The target is a DUF4303 domain-containing protein from a Planctomycetaceae bacterium. Its site spans helices and loops, mixing acidic side chains with aromatic and aliphatic ones.

Target sequence: MTIDATLTELIYDSSVRAFRHWRTANPTERVFAFALSTLDDAIYVNANVNSEESHRRRLAERNLEPDSAYGRETKWGPWEWENEYTGQVHFAPVDERLKQMYEHCADGEFGRFRTTVFDSMLQALLKLRENSIVTNNGDPTGIVMFATIYDSFDAESLHRKSAELLNAPDIISELISVIGG

The binder is a nanobody, which starts as: QVQLVESGGGLVQAGGSLRLSCAASGRTSKLHSMGWFRQAQGKEREFVATISMIRSFEYYTNSVKGRFTISRDDATNTVYLQMNSLKPEDTAIYYCAAADRRTSLRGWKAEDIDYWGQGTQVTVSS

A model of the two together, with the target as the first chain:
Amino acid sequence: MTIDATLTELIYDSSVRAFRHWRTANPTERVFAFALSTLDDAIYVNANVNSEESHRRRLAERNLEPDSAYGRETKWGPWEWENEYTGQVHFAPVDERLKQMYEHCADGEFGRFRTTVFDSMLQALLKLRENSIVTNNGDPTGIVMFATIYDSFDAESLHRKSAELLNAPDIISELISVIGG
Amino acid sequence: QVQLVESGGGLVQAGGSLRLSCAASGRTSKLHSMGWFRQAQGKEREFVATISMIRSFEYYTNSVKGRFTISRDDATNTVYLQMNSLKPEDTAIYYCAAADRRTSLRGWKAEDIDYWGQGTQVTVSS
Repeated sequence: MTIDATLTELIYDSSVRAFRHWRTANPTERVFAFALSTLDDAIYVNANVNSEESHRRRLAERNLEPDSAYGRETKWGPWEWENEYTGQVHFAPVDERLKQMYEHCADGEFGRFRTTVFDSMLQALLKLRENSIVTNNGDPTGIVMFATIYDSFDAESLHRKSAELLNAPDIISELISVIGG
Repeated sequence: QVQLVESGGGLVQAGGSLRLSCAASGRTSKLHSMGWFRQAQGKEREFVATISMIRSFEYYTNSVKGRFTISRDDATNTVYLQMNSLKPEDTAIYYCAAADRRTSLRGWKAEDIDYWGQGTQVTVSS
């Protein structure tokens, strides 16, 4: 386990600001998913939000049935969400920390840097869950939280691990079925 | 549906400086990364530098670290490569490159690139 306490706190604080930014812009929407995403090289962390209203708009835009394979992939793949990269401006402190960590990363230590970022994302998500940050009118019930990596062989593993760690089993069955294909 | 136009190449003496520009136009809102490759005569195109269009992050190939600086101007969708302390080994055609795919910047490869510019010649004389 390779957690960076400073990075964890920064991701947590930035995620709080990003969710509040989104909620201010979307006061009546019902959030059902919140995800952190990164790349295979772990050089950034972003927040992503999916709501019932925005998902419905995206399905209509793409002429997809909600129960189709592509409809479900659209529901659970943050790269498909209207609110991908929510509150990017709030992640500047995370960017600065990641840059410092990377610049001090010796050859051969890059794998540990990646793992540290992934584990810090998970710990930040756990803290968001514990503090009931992501809610509908103060109610955190039924909101799925997870982490993913874009364009990475490791994406399925992190996606599944985070979904199972952060959520009650009864609310992630659809997400898990999309991961498993 | 993204076009890249390079400028700023030329002939310069060793130790001199040049600044390359790459203006992006078209459907630029989805660009994830932009940067530069170069190709010396008789060699394969090689990575030089890249910058995230999403966040504050840049990567450089080892031979240019400390001498080249990549930057961007979001208002004009333009990326710059400031090249200082130029060496004859930097002589090449420099190509602007861009990707809308969400791929790793630390191993940015030609196969990851969605759009290429026409290239601009940089010649560094002894």

Every gain, loss and tie described here is a computational estimate, as is every structure. Residues are numbered sequentially along each chain, not by an antibody scheme. Each candidate is made from the best design so far, called the parent sequence, and only improvements are carried forward.

Following S104→T + L105→M in CDR3, the target is predicted to be bound worse than by the parent sequence. Originally, S104 and the backbone of L105 hydrogen-bond to target D41, while the leucine rests against target I43. The candidate cannot be placed reliably on the target, so contacts cannot show which substitution is responsible.

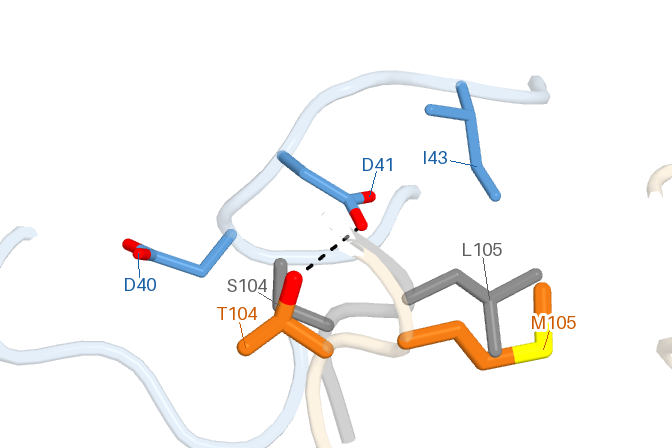
S104→T + L105→M near target D40, D41 and I43, with old side chains gray, new ones orange and target residues blue. In every panel, a dashed line is a polar contact in that particular model; the description keeps to bonds found in a majority of the models.

In terms of predicted binding, R102→K in CDR3 makes the binder superior to the parent sequence. Lysine keeps the salt bridge to target E84 and the contact with Y150, but lies against target Y85 instead of W79. Its smaller charged group may fit these aromatic surroundings better. The substitution is kept.

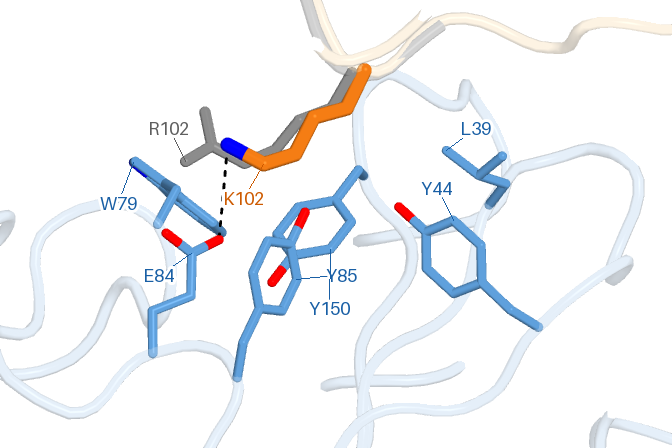
R102→K among target W79, E84, Y85 and Y150.

I'd call S104→G a predicted loser for binding. Serine touches and hydrogen-bonds to target D41, whereas glycine only grazes target L39 and D41. Binder T103 gains a hydrogen bond to target D151, apparently too little compensation.

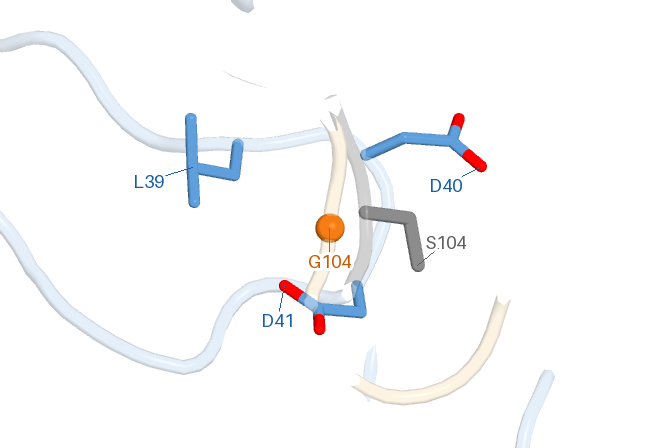
S104→G beside target L39, D40 and D41.

With H32→N + D100→E + K102→R + T103→I included, the binder is expected to underperform the parent sequence by far. In CDR1, H32 contacts target L39 and hydrogen-bonds to Y44, while asparagine merely brushes target Y85. Binder position 100 has no lasting contact either way, R102 still pairs with target E84, and I103 meets target D151. Losing the histidine and undoing the lysine gain are both plausible costs.

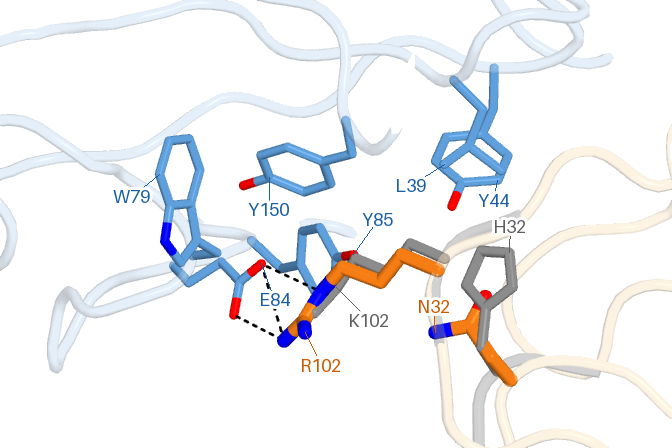
K102→R + H32→N near target L39, Y44, E84 and Y85.

Against the target, the T103→I candidate is modelled to perform worse than the parent sequence. Both side chains only skim target L39 and D151, so the contacts do not explain the drop.

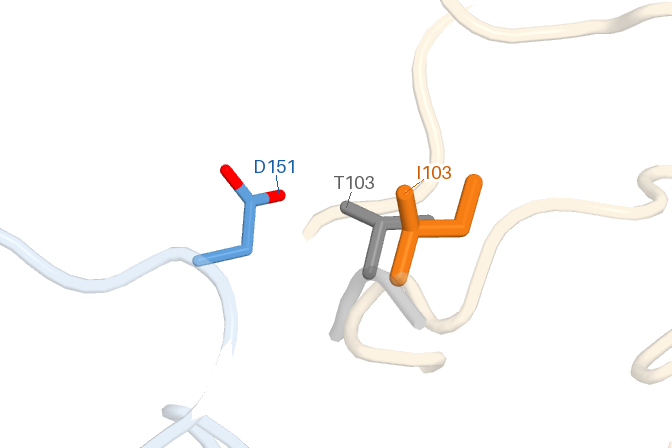
T103→I beside target D151.

Benchmarked against the parent sequence, the L105→Y candidate ranks about equally for predicted binding. Tyrosine preserves the backbone hydrogen bond to target D41 and the I43 contact, and also reaches target L39 and Y44. Losses elsewhere may cancel this: binder E58 gives up its salt bridge to target K99, and binder R106 its packing against target Y102. Leucine stays.

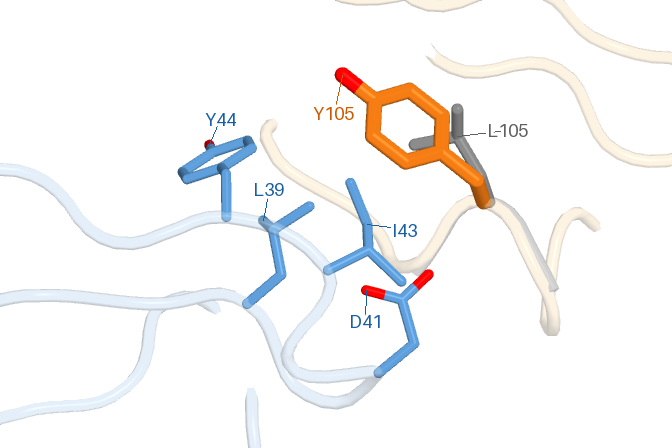
L105→Y with target L39, D41, I43 and Y44.

Following S52→L in CDR2, the target is predicted to be bound better than by the parent sequence. Serine makes no stable contact, but leucine reaches target I43 and Y44, probably covering hydrophobic surface that was left unused. Binder R55 and F57 also gain contacts with target F91 and K99, respectively. L52 is carried forward.

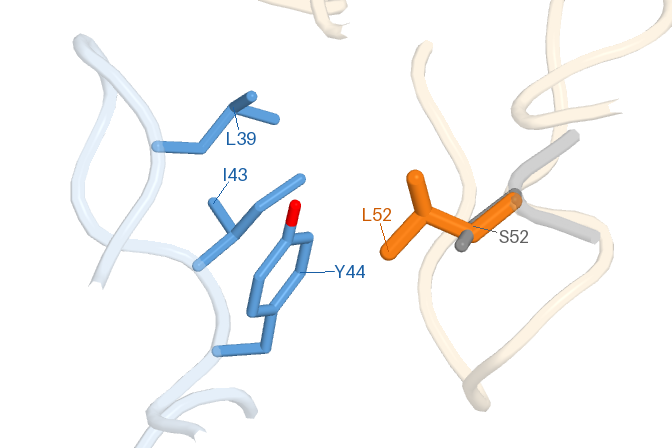
S52→L near target L39, I43 and Y44.

In terms of computed binding, I54→V leaves the binder on par with the parent sequence. Both residues lie against target Y44 and Y85, suggesting that isoleucine's extra carbon adds little. The parent sequence is unchanged.

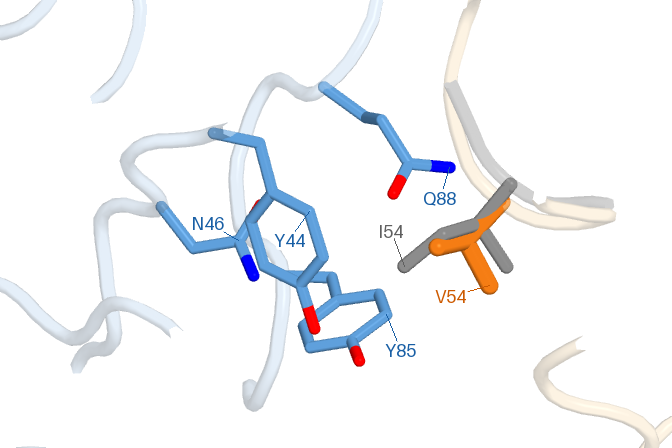
I54→V beside target Y44, Y85 and Q88.

I'd call K102→P a heavy loser for predicted binding. Proline retains the contact with target Y150 but forfeits Y85 and the E84 salt bridge. Its ring may also distort CDR3: binder S104 shifts its contacts, and binder D112 now sits close to the like-charged target D151.

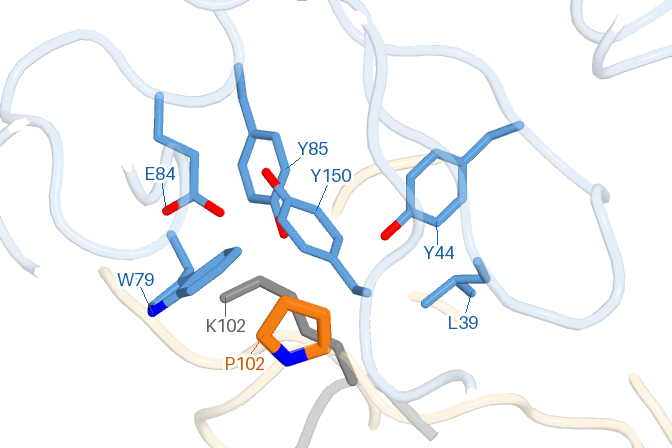
K102→P among target E84, Y85 and Y150.

As long as L52→F + E58→Q + R101→L + L105→S are included, the binder is expected to fall far behind the parent sequence. There, L52 and L105 both cover target I43, E58 pairs with target K99, and R101 has no consistent partner. Disturbing hydrophobic packing and a salt bridge together could be costly, but the candidate has no trustworthy bound structure to confirm this.

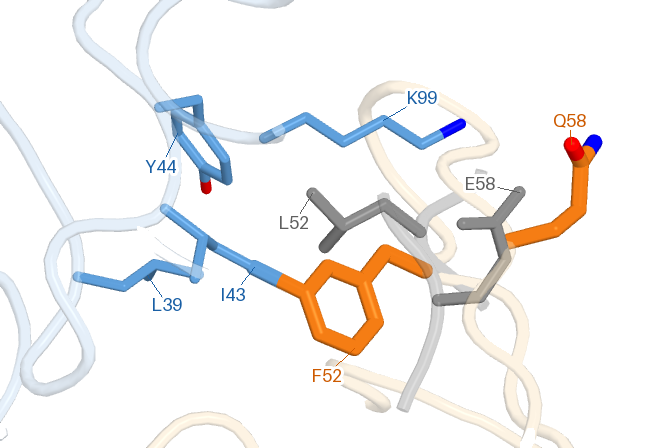
L52→F + E58→Q near target I43, Y44 and K99.

Against the target, the L105→G candidate is predicted to perform worse than the parent sequence. The backbone hydrogen bond to target D41 survives, but the contact with target I43 disappears with the side chain. Backbone bonding alone seems insufficient here.

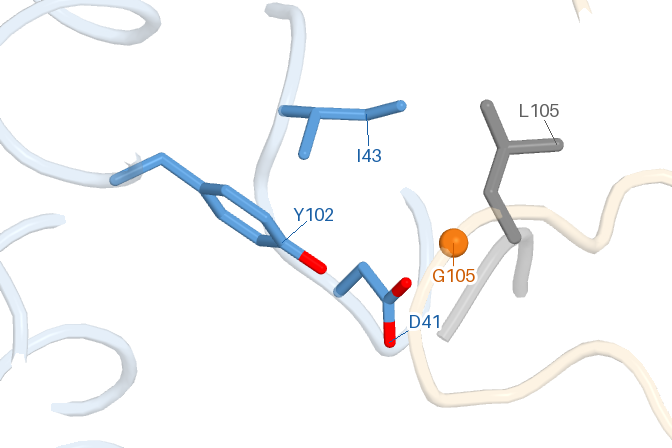
L105→G with target D41, I43 and Y102.

Benchmarked against the parent sequence, the S56→P + D112→R candidate ranks higher for predicted binding. In CDR2, proline trades serine's hydrogen bond to target K99 for contact with target D95. In CDR3, arginine replaces an unengaged aspartate and forms a salt bridge with target D151. The charge reversal is an appealing explanation, though neither substitution is tested alone. Both are kept.

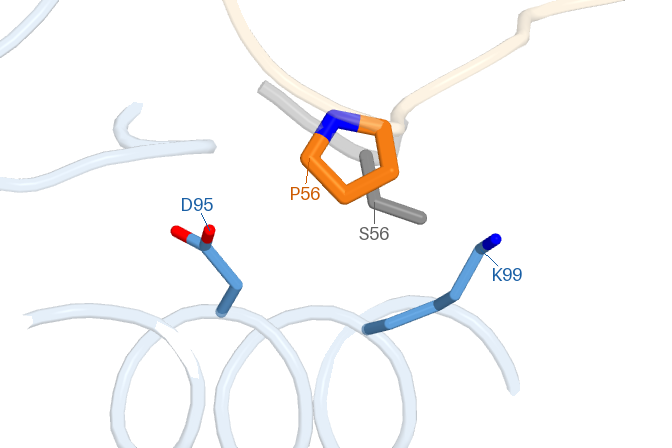
S56→P beside target D95 and K99.

Following I54→N, the target is expected to be bound about as well as by the parent sequence. Isoleucine's packing against target Y44 and Y85 gives way to a faint contact with target Q88, so that packing appears to contribute little. Isoleucine remains.

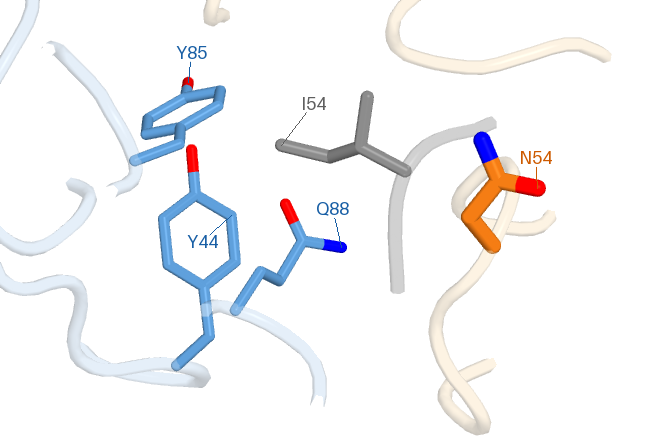
I54→N near target Y44, Y85 and Q88.

In terms of modelled binding, S104→G makes the binder inferior to the current parent sequence. Here serine nestles against target D40 and D41 without a hydrogen bond, while glycine hardly reaches target L39 and D41. Serine's value may therefore include filling space or restraining the loop.

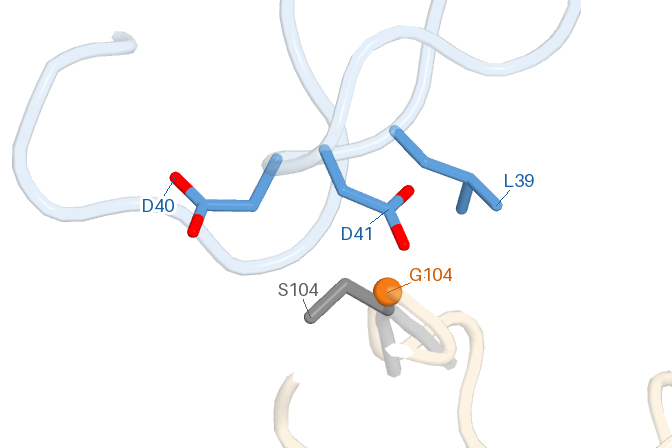
S104→G next to target L39, D40 and D41.

I'd call R55→V + R101→K + T103→I + L105→V a predicted winner for binding. V55 sits against target Y44 and D95, surrendering arginine's hydrogen bonds to target V45 and N46 and its D95 salt bridge. K101 is unengaged, I103 remains marginal, and V105 keeps leucine's contacts with target D41 and I43. The contacts do not readily explain the gain, especially as T103→I alone was unfavorable earlier. All four enter the parent sequence.

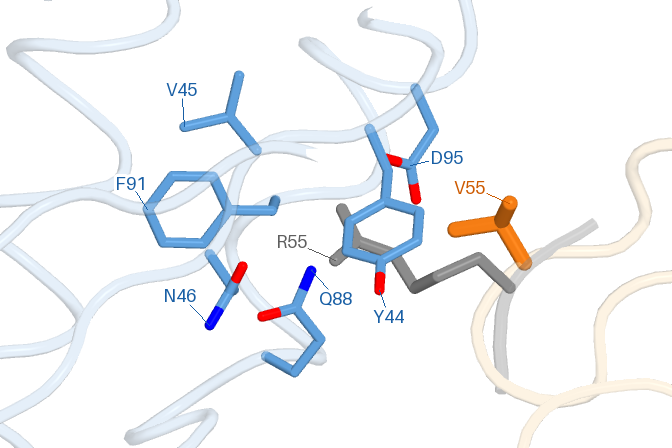
R55→V among target Y44, V45, N46 and D95.

With I54→Y + E58→N + S104→T + R112→M included, the binder is predicted to underperform the parent sequence badly. N58 and M112 lose the salt bridges to target K99 and D151. Y54 keeps target Y85 but not Q88. T104 contacts target D40 and D41 rather than L39 and D41, and nearby binder R106 loses both its backbone hydrogen bond to target D41 and its F110 contact. Lost charge pairs and a displaced loop may both contribute.

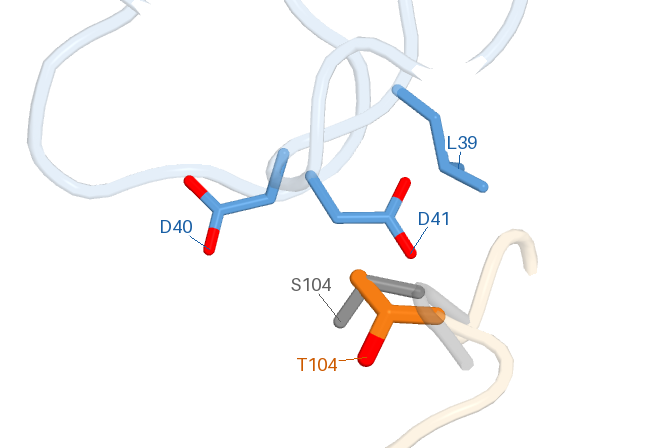
S104→T beside target L39, D40 and D41.

The best design overall carries S52→L + R55→V + S56→P + R101→K + R102→K + T103→I + L105→V + D112→R. It is predicted to bind far better than the starting nanobody, with a confidently modelled interface.

Its sequence is: QVQLVESGGGLVQAGGSLRLSCAASGRTSKLHSMGWFRQAQGKEREFVATILMIVPFEYYTNSVKGRFTISRDDATNTVYLQMNSLKPEDTAIYYCAAADKKISVRGWKAERIDYWGQGTQVTVSS

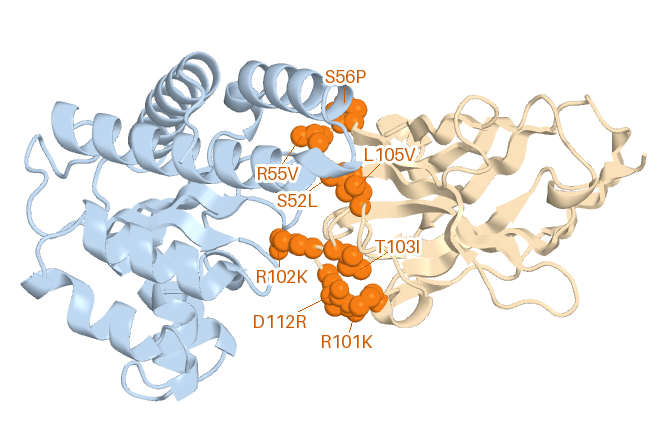
The whole final complex, with the target pale blue, the binder pale orange and side chains that differ from the start as orange spheres.

The predictions favor a binder that covers the hydrophobic patch at target L39, I43 and Y44 and pairs with the site's charges. That means leucine at binder position 52 and a side chain at 105 that reaches target I43, as leucine, tyrosine and valine do. Lysine is preferred at binder position 102, facing target E84, while binder E58 and R112 pair with target K99 and D151, although their separate worth is untested. Serine suits position 104, beside the backbone hydrogen bonds from binder 105 and 106 to target D41. Binder H32, F57 and R106 also line the interface, whereas position 54 tolerates valine or asparagine. The predictions discourage glycine at binder 104 or 105 and proline at 102, and suggest caution with combinations that put threonine at 104 or remove H32 or the charge at 58.